Side-chain swaps in a nanobody against UPF0102 protein HYW15_00700

The surface covered by this nanobody takes in one face of a helix, the acidic loop that follows it, the beginning of a strand and the C-terminal tail. It belongs to the target, UPF0102 protein HYW15_00700 from the Parcubacteria group. All structures and binding outcomes described here come from computation, and none has been measured.

Target sequence: MKTQKQVVGNIGEDLASMFLMKHGFKVIERNYRKKWGEIDIVAEKEGVLHFVEVKAISNPNFRPEDAMRAWKKQRLSRAIRTYLLDHKIPDETDFRIDIAAVFLDFLHKKARIRMLENVNL

Starting nanobody sequence: QLQLVESGGGLVQAGGSMRLSCAASGSIVNRKPGWHRQAPGKQRELVAAILIADTDYDDSVKGRFTISRDNTKNTVYLQMNSLKVEDTAVYYCARLMILSSSDAAYWGQGTQVTVSS

The two are predicted to dock like this:
Amino acid sequence: MKTQKQVVGNIGEDLASMFLMKHGFKVIERNYRKKWGEIDIVAEKEGVLHFVEVKAISNPNFRPEDAMRAWKKQRLSRAIRTYLLDHKIPDETDFRIDIAAVFLDFLHKKARIRMLENVNL
Amino acid sequence: QLQLVESGGGLVQAGGSMRLSCAASGSIVNRKPGWHRQAPGKQRELVAAILIADTDYDDSVKGRFTISRDNTKNTVYLQMNSLKVEDTAVYYCARLMILSSSDAAYWGQGTQVTVSS
């Protein structure tokens, strides 16, 4: 059974996935989860691997640059390392980390997506 | 061909602090820079490593040493506090293998740290 928060997050992830595909990304995997970390979307574009964190936001004043707290960054790093091991991806392979901020306006039934590409965490 | 140049080493009294720097000739974004050290008569050993925000420290330095990085300057730092005589070693900056902190793709030339009592 899904909570309201889970439903909002799932909508955000679906919208982010569609946005990525529209902009030339191939979505490889969604919801890669381990006990020690998770990756919302794994995607590829122009031969480059992208690990995408999705943040569903209903407050229009929230700044997506503030979405990655230290403990979340640590979990992401651990999940990325596990992903590279699980898929036998070469150690020298470049990858990017992106944030897909999905602004949901339930009153007007609108969504806006802002991508923060290749963030330096 | 990535080059790594350490600086900041020298002589310090026990209980003191020192900061090592390592300038990389190329990008270290989404890489795992780290530090190893080699004391006289001992094998090289991991001191600290960082991948994104995930840090790894040798147990002997936990709580005293802090690894950090400035991706815009391609520089990694090792802040060493509460130094002990047994921290005396040559400290090597490295670009470590992401899946193994005991191995590196590139090593620096090393900088001597001497802790006197």
């Amino acid at each position: 059974m899904k909570t309201q928060k889970q439903v909002v997050g799932n909508i955000g992830e679906d919208l982010a996935s569609m946005f990525l595909m529209k902009h030339g990304f191939k979505v490889i995997e969604r919801n890669y989860r381990k006990k020690w970390g998770e990756i919302d979307i794994v995607a590829e574009k122009e031969g480059v691997l992208h690990f995408v964190e999705v943040k569903a936001i209903s407050n229009p004043n929230f700044r997506p640059e503030d979405a990655m707290r230290a403990w979340k960054k640590q979990r992401l790093s651990r999940a990325i390392r596990t992903y590279l091991l699980d898929h036998k991806i070469p150690d020298e392979t470049d990858f990017r980390i992106d944030i897909a901020a999905v602004f949901l306006d339930f009153l007007h039934k609108k969504a806006r997506i802002r991508m923060l590409e290749n963030v330096n965490l | 061909q990535l080059q790594l140049v350490e600086s900041g080493g020298g002589l310090v009294q026990a209980g003191g602090s020192m900061r090592l720097s390592c300038a990389a000739s190329g990008s270290i974004v989404n890489r795992k820079p780290g530090w190893h050290r080699q004391a006289p008569g001992k094998q090289r050993e991991l001191v600290a490593a960082i991948l994104i925000a995930d840090t790894d420290y040798d147990d002997s330095v936990k709580g005293r040493f802090t690894i950090s990085r400035d991706n815009t300057k391609n520089t990694v730092y090792l802040q060493m506090n509460s130094l002990k005589v047994e921290d005396t070693a040559v400290y090597y900056c490295a670009r470590l293998m992401i899946l193994s902190s005991s191995d590196a793709a590139y090593w620096g030339q090393g900088t001597q740290v001497t802790v006197s009592s």

Residues are numbered sequentially along each chain, without an antibody numbering scheme. In the starting model, CDR1 residues Asn30 and Arg31 hydrogen bond to the target backbone at Phe95 and Glu92, respectively. In CDR2, Ile52 lies among target Ser77, Phe95, Ile97 and Leu121, while Asp54 forms a salt bridge with target Arg78. CDR3 residues Met97, Ile98 and Leu99 cover target Leu84, Leu85 and Asp91. Each trial makes one swap in the best design so far and is compared with that design.

Trial 1 puts tryptophan in place of Ala53 in CDR2, and predicted binding is greatly reduced. The alanine rests against target Lys73, whereas the tryptophan variant cannot be placed reliably on the target. There is probably too little room beside the helix for an indole ring. Alanine stays.

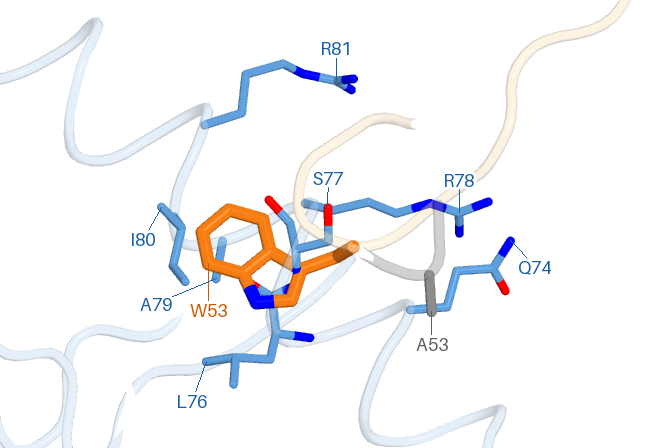
Tryptophan (orange) in place of Ala53 (gray), laid onto the earlier design's pose, with target residues in blue, including Gln74, Ser77 and Arg78. Dashes in these pictures mark polar contacts in a single prediction; the text counts only contacts that most of the models share.

In trial 2, tyrosine in place of Leu99 in CDR3 is computed to be favorable. Leucine touches target Leu85 and hydrogen bonds through its backbone to target Asp91. Tyrosine lies against target Leu84, Leu85 and Asp91 and hydrogen bonds to the backbone of target Ile89. Binder Leu51 and Ile52 also gain contacts with target Arg81 and Ile80, respectively. A nonpolar body with a polar tip appears to suit this spot, where the helix gives way to a loop. Tyr99 is carried forward.

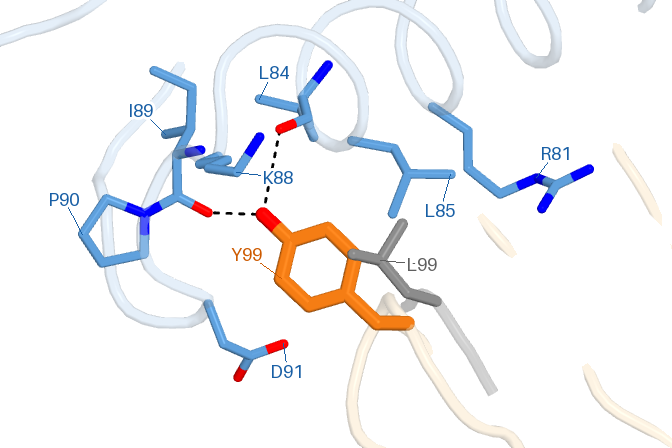
Tyrosine in place of Leu99, with target Leu84, Leu85, Ile89 and Asp91.

With threonine in place of Tyr99, in trial 3, predicted binding is essentially unchanged. Threonine still touches target Leu85, but lacks the contacts with target Leu84 and Asp91 and the hydrogen bond to target Ile89. The contacts do not explain why these losses cost so little. The best design so far keeps tyrosine.

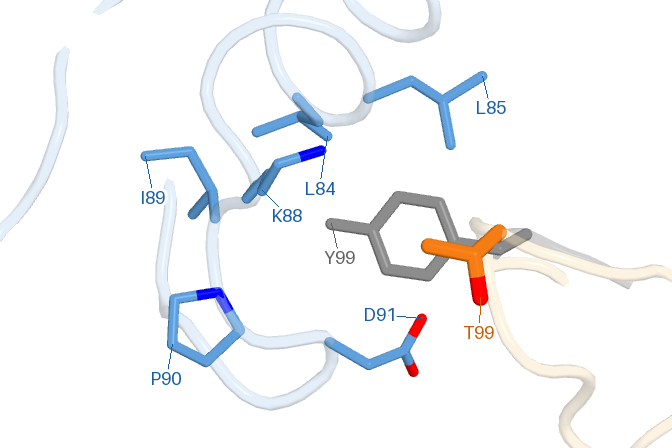
Threonine in place of Tyr99, near target Leu84, Leu85 and Ile89.

Trial 4 has leucine in place of Val29 in CDR1, a swap predicted to be beneficial. Both side chains lean on Asn120 in the target's tail, but with leucine present, binder framework residue Asn71 also hydrogen bonds to that asparagine. The longer side chain may settle the tail against the nanobody. Leu29 joins Tyr99 in the best design so far.

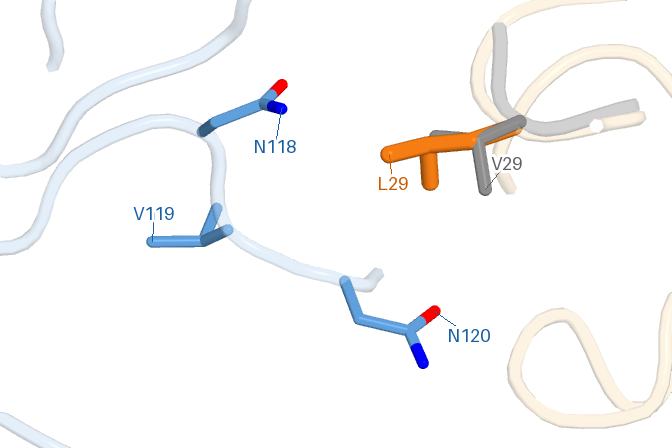
Leucine in place of Val29, beside target Asn118, Val119 and Asn120.

Glutamine in place of Ala53, in trial 5, is computed to be strongly unfavorable. In the best design so far, this alanine touches target Lys73 and its backbone hydrogen bonds to target Ser77. Glutamine yields no dependable model of the complex. Together with the tryptophan result, this suggests that CDR2 runs too close to the helix to admit a large side chain here.

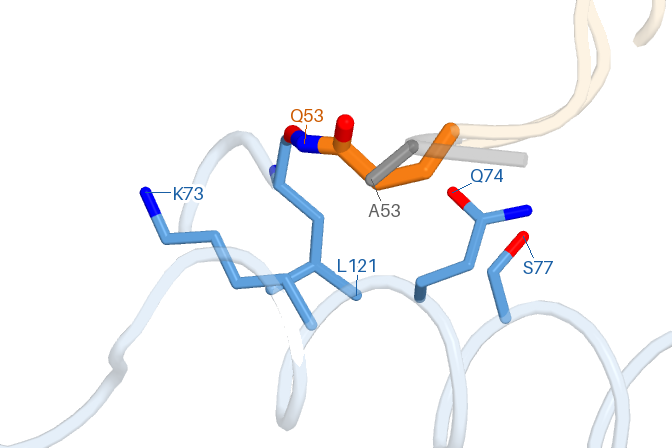
Glutamine in place of Ala53, with target Lys73, Gln74, Ser77 and Leu121.

In trial 6, phenylalanine in place of Ile52 sharply reduces predicted binding. Isoleucine fits among target Ser77, Ile80, Phe95, Ile97 and Leu121, a mostly hydrophobic cluster of which phenylalanine reaches only Ser77 and Leu121. Binder Asn30 also trades its hydrogen bond to target Phe95 for bonds to the tail. The rigid ring apparently cannot sit as deeply, and Ile52 is retained.

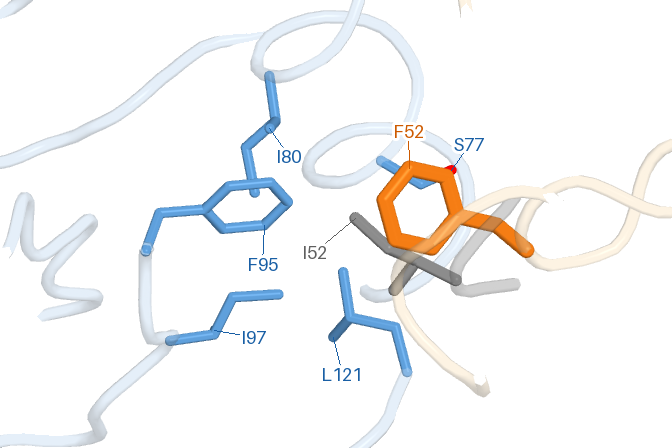
Phenylalanine in place of Ile52, among target Ser77, Ile80, Phe95, Ile97 and Leu121.

Trial 7 puts glutamine in place of Asn30 in CDR1 and is predicted to be highly deleterious. Asparagine lies against target Phe95 and hydrogen bonds to its backbone, while glutamine bonds to target Asn118 instead. Binder Leu29 loses touch with target Asn120, as does binder Ile52 with target Ile97. One extra methylene seems enough to carry the amide to a different partner and disturb its neighbors, so the swap is dropped.

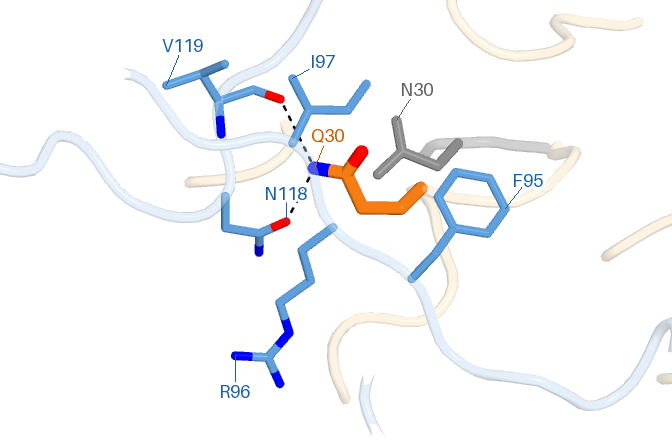
Glutamine in place of Asn30, with target Phe95, Ile97 and Asn118.

Predicted binding falls steeply in trial 8, with valine in place of Tyr99. At this stage tyrosine touches target Leu84 and Leu85 and hydrogen bonds to the target backbone at Leu84 and Ile89. The valine variant has no trustworthy bound arrangement. Valine resembles the tolerated threonine in shape but has no hydroxyl, which hints that this group matters, although threonine was tried before Leu29 was present.

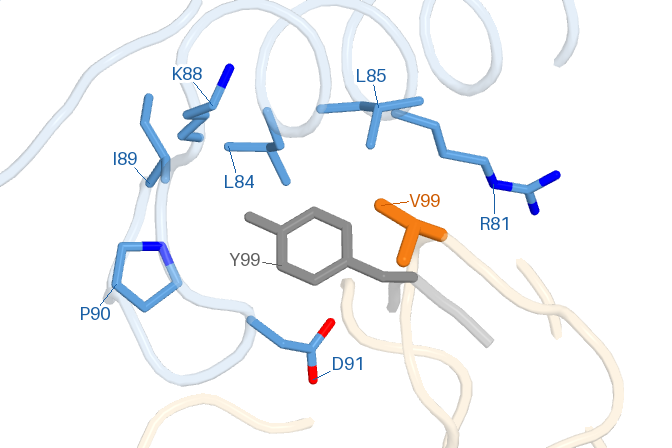
Valine in place of Tyr99, near target Leu84, Leu85 and Ile89.

Serine in place of Ile52, in trial 9, is computed to be very unfavorable. Isoleucine fills the cluster around target Ile80, Phe95 and Ile97, and with serine the nanobody's position becomes uncertain. A small polar side chain presumably leaves that hydrophobic surface uncovered. Given the phenylalanine result, both shape and nonpolar character appear to count.

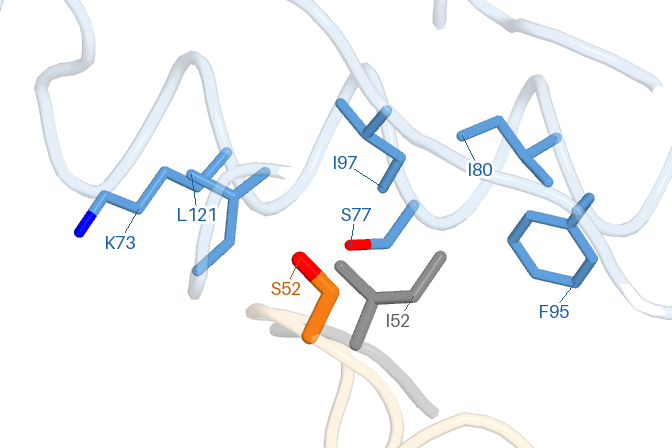
Serine in place of Ile52, laid onto the earlier design's pose, with target Ile80, Phe95, Ile97 and Leu121.

Trial 10 has phenylalanine in place of Asn30, and predicted binding is reduced. The ring makes no lasting contact with the target, so the packing and hydrogen bond at target Phe95 disappear. Binder Asp54 also loses its salt bridge to target Arg78. The cost probably begins with the missing amide, whose hydrogen bond a phenyl ring cannot replace. Asparagine stays.

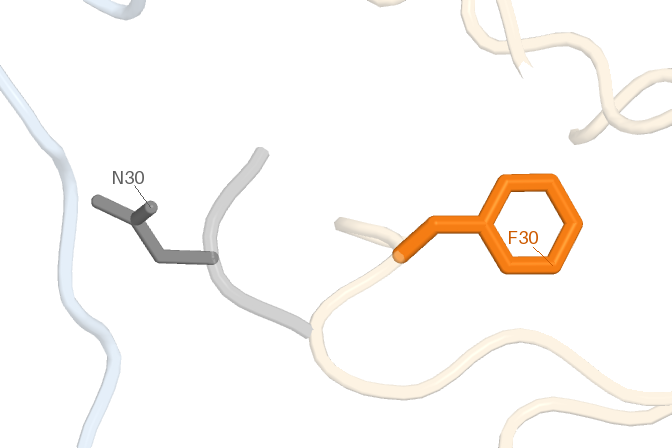
Phenylalanine in place of Asn30, with the old binder laid onto the new pose and no target residue close enough to draw.

In trial 11, glycine in place of Leu29 is predicted to be deleterious. Leucine rests on target Asn120, whereas glycine has no consistent partner. CDR2 gains some contacts, but binder Asn30 loses its hydrogen bond to target Phe95, and binder Ile52 parts from target Ile97. A side chain here may brace CDR1 against the tail, and Leu29 is kept.

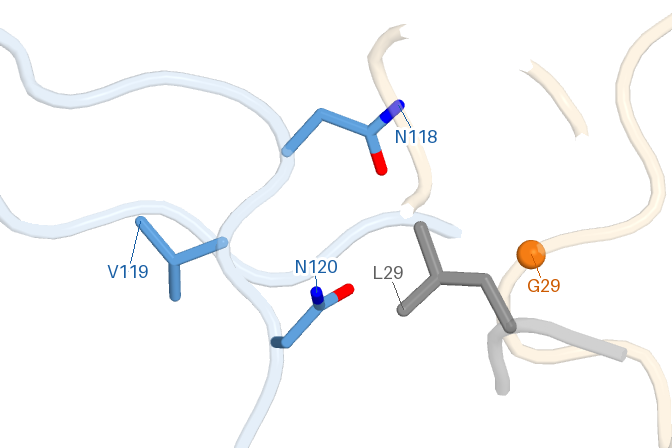
Glycine in place of Leu29, with target Asn118, Val119 and Asn120.

Asparagine in place of Arg95 in CDR3, in trial 12, greatly reduces predicted binding. The arginine forms salt bridges with target Asp91 and Glu92, and without it no convincing complex emerges. A short, neutral amide likely has neither the reach nor the charge to engage the acidic loop.

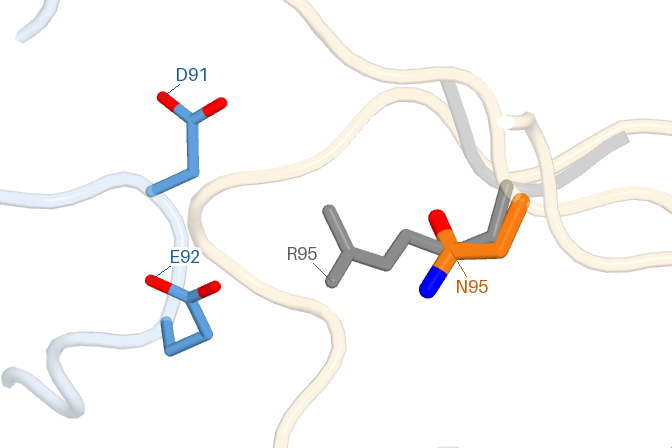
Asparagine in place of binder Arg95, with target Asp91 and Glu92.

Trial 13, with arginine in place of Leu51 in CDR2, is computed to be strongly unfavorable. Leucine lies against target Arg81, while the arginine variant cannot be positioned with confidence. Repulsion between neighboring positive charges is a plausible cause, as is the added length. Leucine remains.

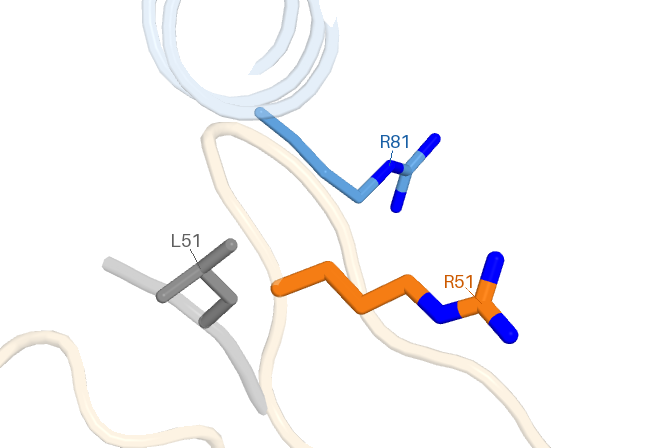
Arginine in place of Leu51, laid onto the earlier design's pose, beside target Arg81.

In trial 14, valine in place of Asn30 is predicted to be severely deleterious. No reliable complex is obtained, so the cause must be inferred: valine's branched, nonpolar side chain cannot make asparagine's hydrogen bond to the backbone of target Phe95. Asparagine thus outranks a longer amide, an aromatic ring and a small aliphatic group.

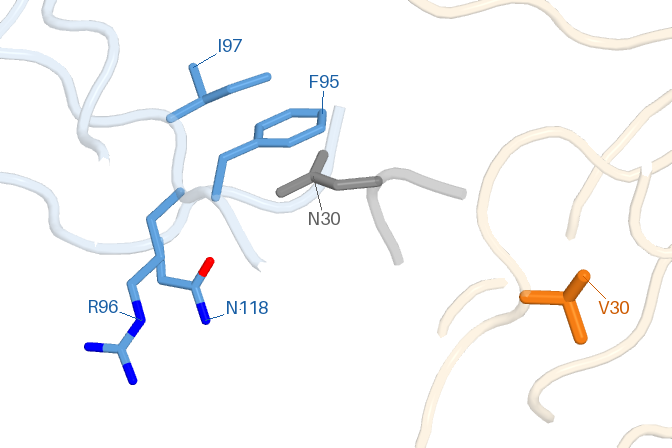
Valine in place of Asn30, laid onto the earlier design's pose, with target Phe95, Arg96 and Ile97.

Trial 15 puts phenylalanine in place of Tyr99, and predicted binding is much reduced. The ring still touches target Leu84 and Leu85, but the hydrogen bonds to the target backbone at Leu84 and Ile89 are gone. Only the hydroxyl has been removed, which supports a role for it. Threonine also carries one, although it shows no such bond in its own model. Tyr99 stays.

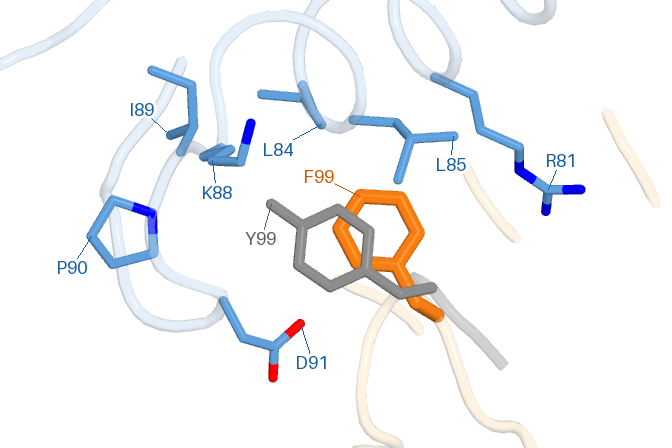
Phenylalanine in place of Tyr99, with target Leu84, Leu85 and Ile89.

With serine in place of Met97 in CDR3, in trial 16, predicted binding is improved. Methionine simply rests against target Asp91, whereas serine hydrogen bonds to it. Binder Ala105 gains a contact with target Glu92, while target Asp91 loses a hydrogen bond from binder Arg31 and its salt bridge with binder Arg95. On balance, a small hydrogen-bond donor seems to suit the acidic loop better than a long nonpolar chain. Ser97 is carried forward.

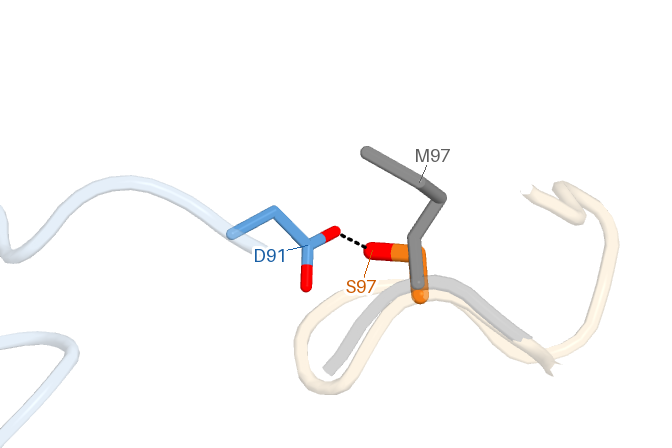
Serine in place of binder Met97, beside target Asp91.

Glutamine in place of Asp54 in CDR2, in trial 17, is computed to be highly unfavorable. Aspartate touches target Gln74 and Arg78 and forms a salt bridge with the latter. Glutamine instead lies against target Ser77 and bonds to it through its own backbone. Binder Ile98 and Tyr99 also lose their backbone hydrogen bonds to target Arg81. The charge pair probably helps align the nanobody along the helix, and Asp54 is retained.

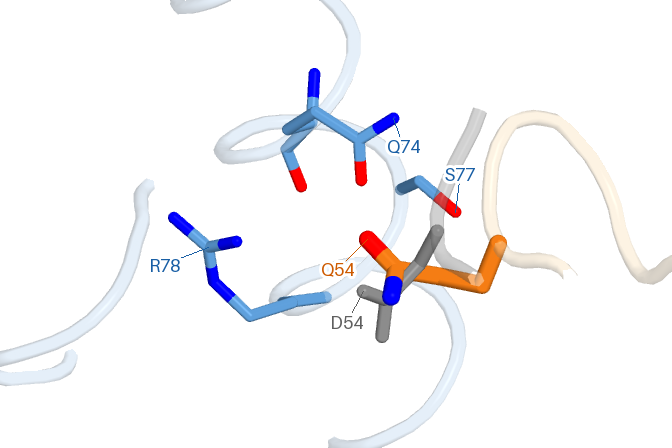
Glutamine in place of Asp54, with target Gln74, Ser77 and Arg78.

Trial 18 has methionine in place of Pro33 in CDR1, which is predicted to be about neutral. Neither residue makes a persistent contact with the target, which may explain the tolerance. The backbone bonds from binder Ile98 and Tyr99 to target Arg81 are lost, as is the contact of binder Ala105 with target Glu92, at no evident cost. Proline is kept.

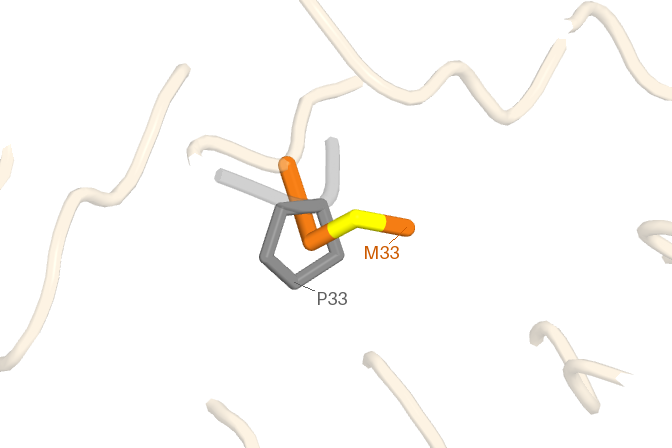
Methionine in place of Pro33, with no target residue near enough to be drawn.

The best design overall is that of trial 16, which combines Leu29, Ser97 and Tyr99. Its predicted binding is greatly improved over the start, and its interface is modelled with confidence.

Final nanobody sequence: QLQLVESGGGLVQAGGSMRLSCAASGSILNRKPGWHRQAPGKQRELVAAILIADTDYDDSVKGRFTISRDNTKNTVYLQMNSLKVEDTAVYYCARLSIYSSSDAAYWGQGTQVTVSS

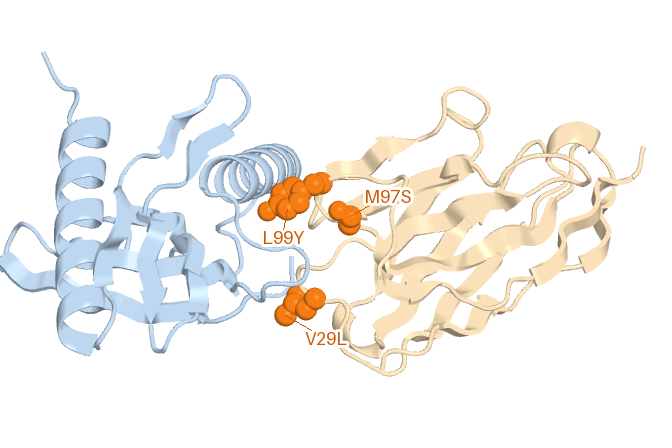
The whole final complex, with the target pale blue, the binder pale orange and the side chains that differ from the start as orange spheres.

Against this target, the predictions favor a closely fitted hydrophobic center ringed by specific polar contacts. In CDR2, they favor isoleucine at position 52 for the cluster around target Ile80, Phe95 and Ile97, a small residue at 53, an uncharged leucine at 51 beside target Arg81, and aspartate at 54 opposite target Arg78. In CDR1, leucine at 29 suits the tail, and the short amide of Asn30 suits the backbone of target Phe95. In CDR3, they favor a positive charge at 95 and a small hydrogen-bond donor at 97 for the acidic loop, with a hydroxyl-bearing residue at 99, where tyrosine and threonine fare similarly. They argue against bulk at binder position 53, arginine at 51, an aromatic or small polar residue at 52, glycine at 29, longer or nonpolar replacements for Asn30, loss of the charge at 54 or 95, and a purely nonpolar side chain at 99.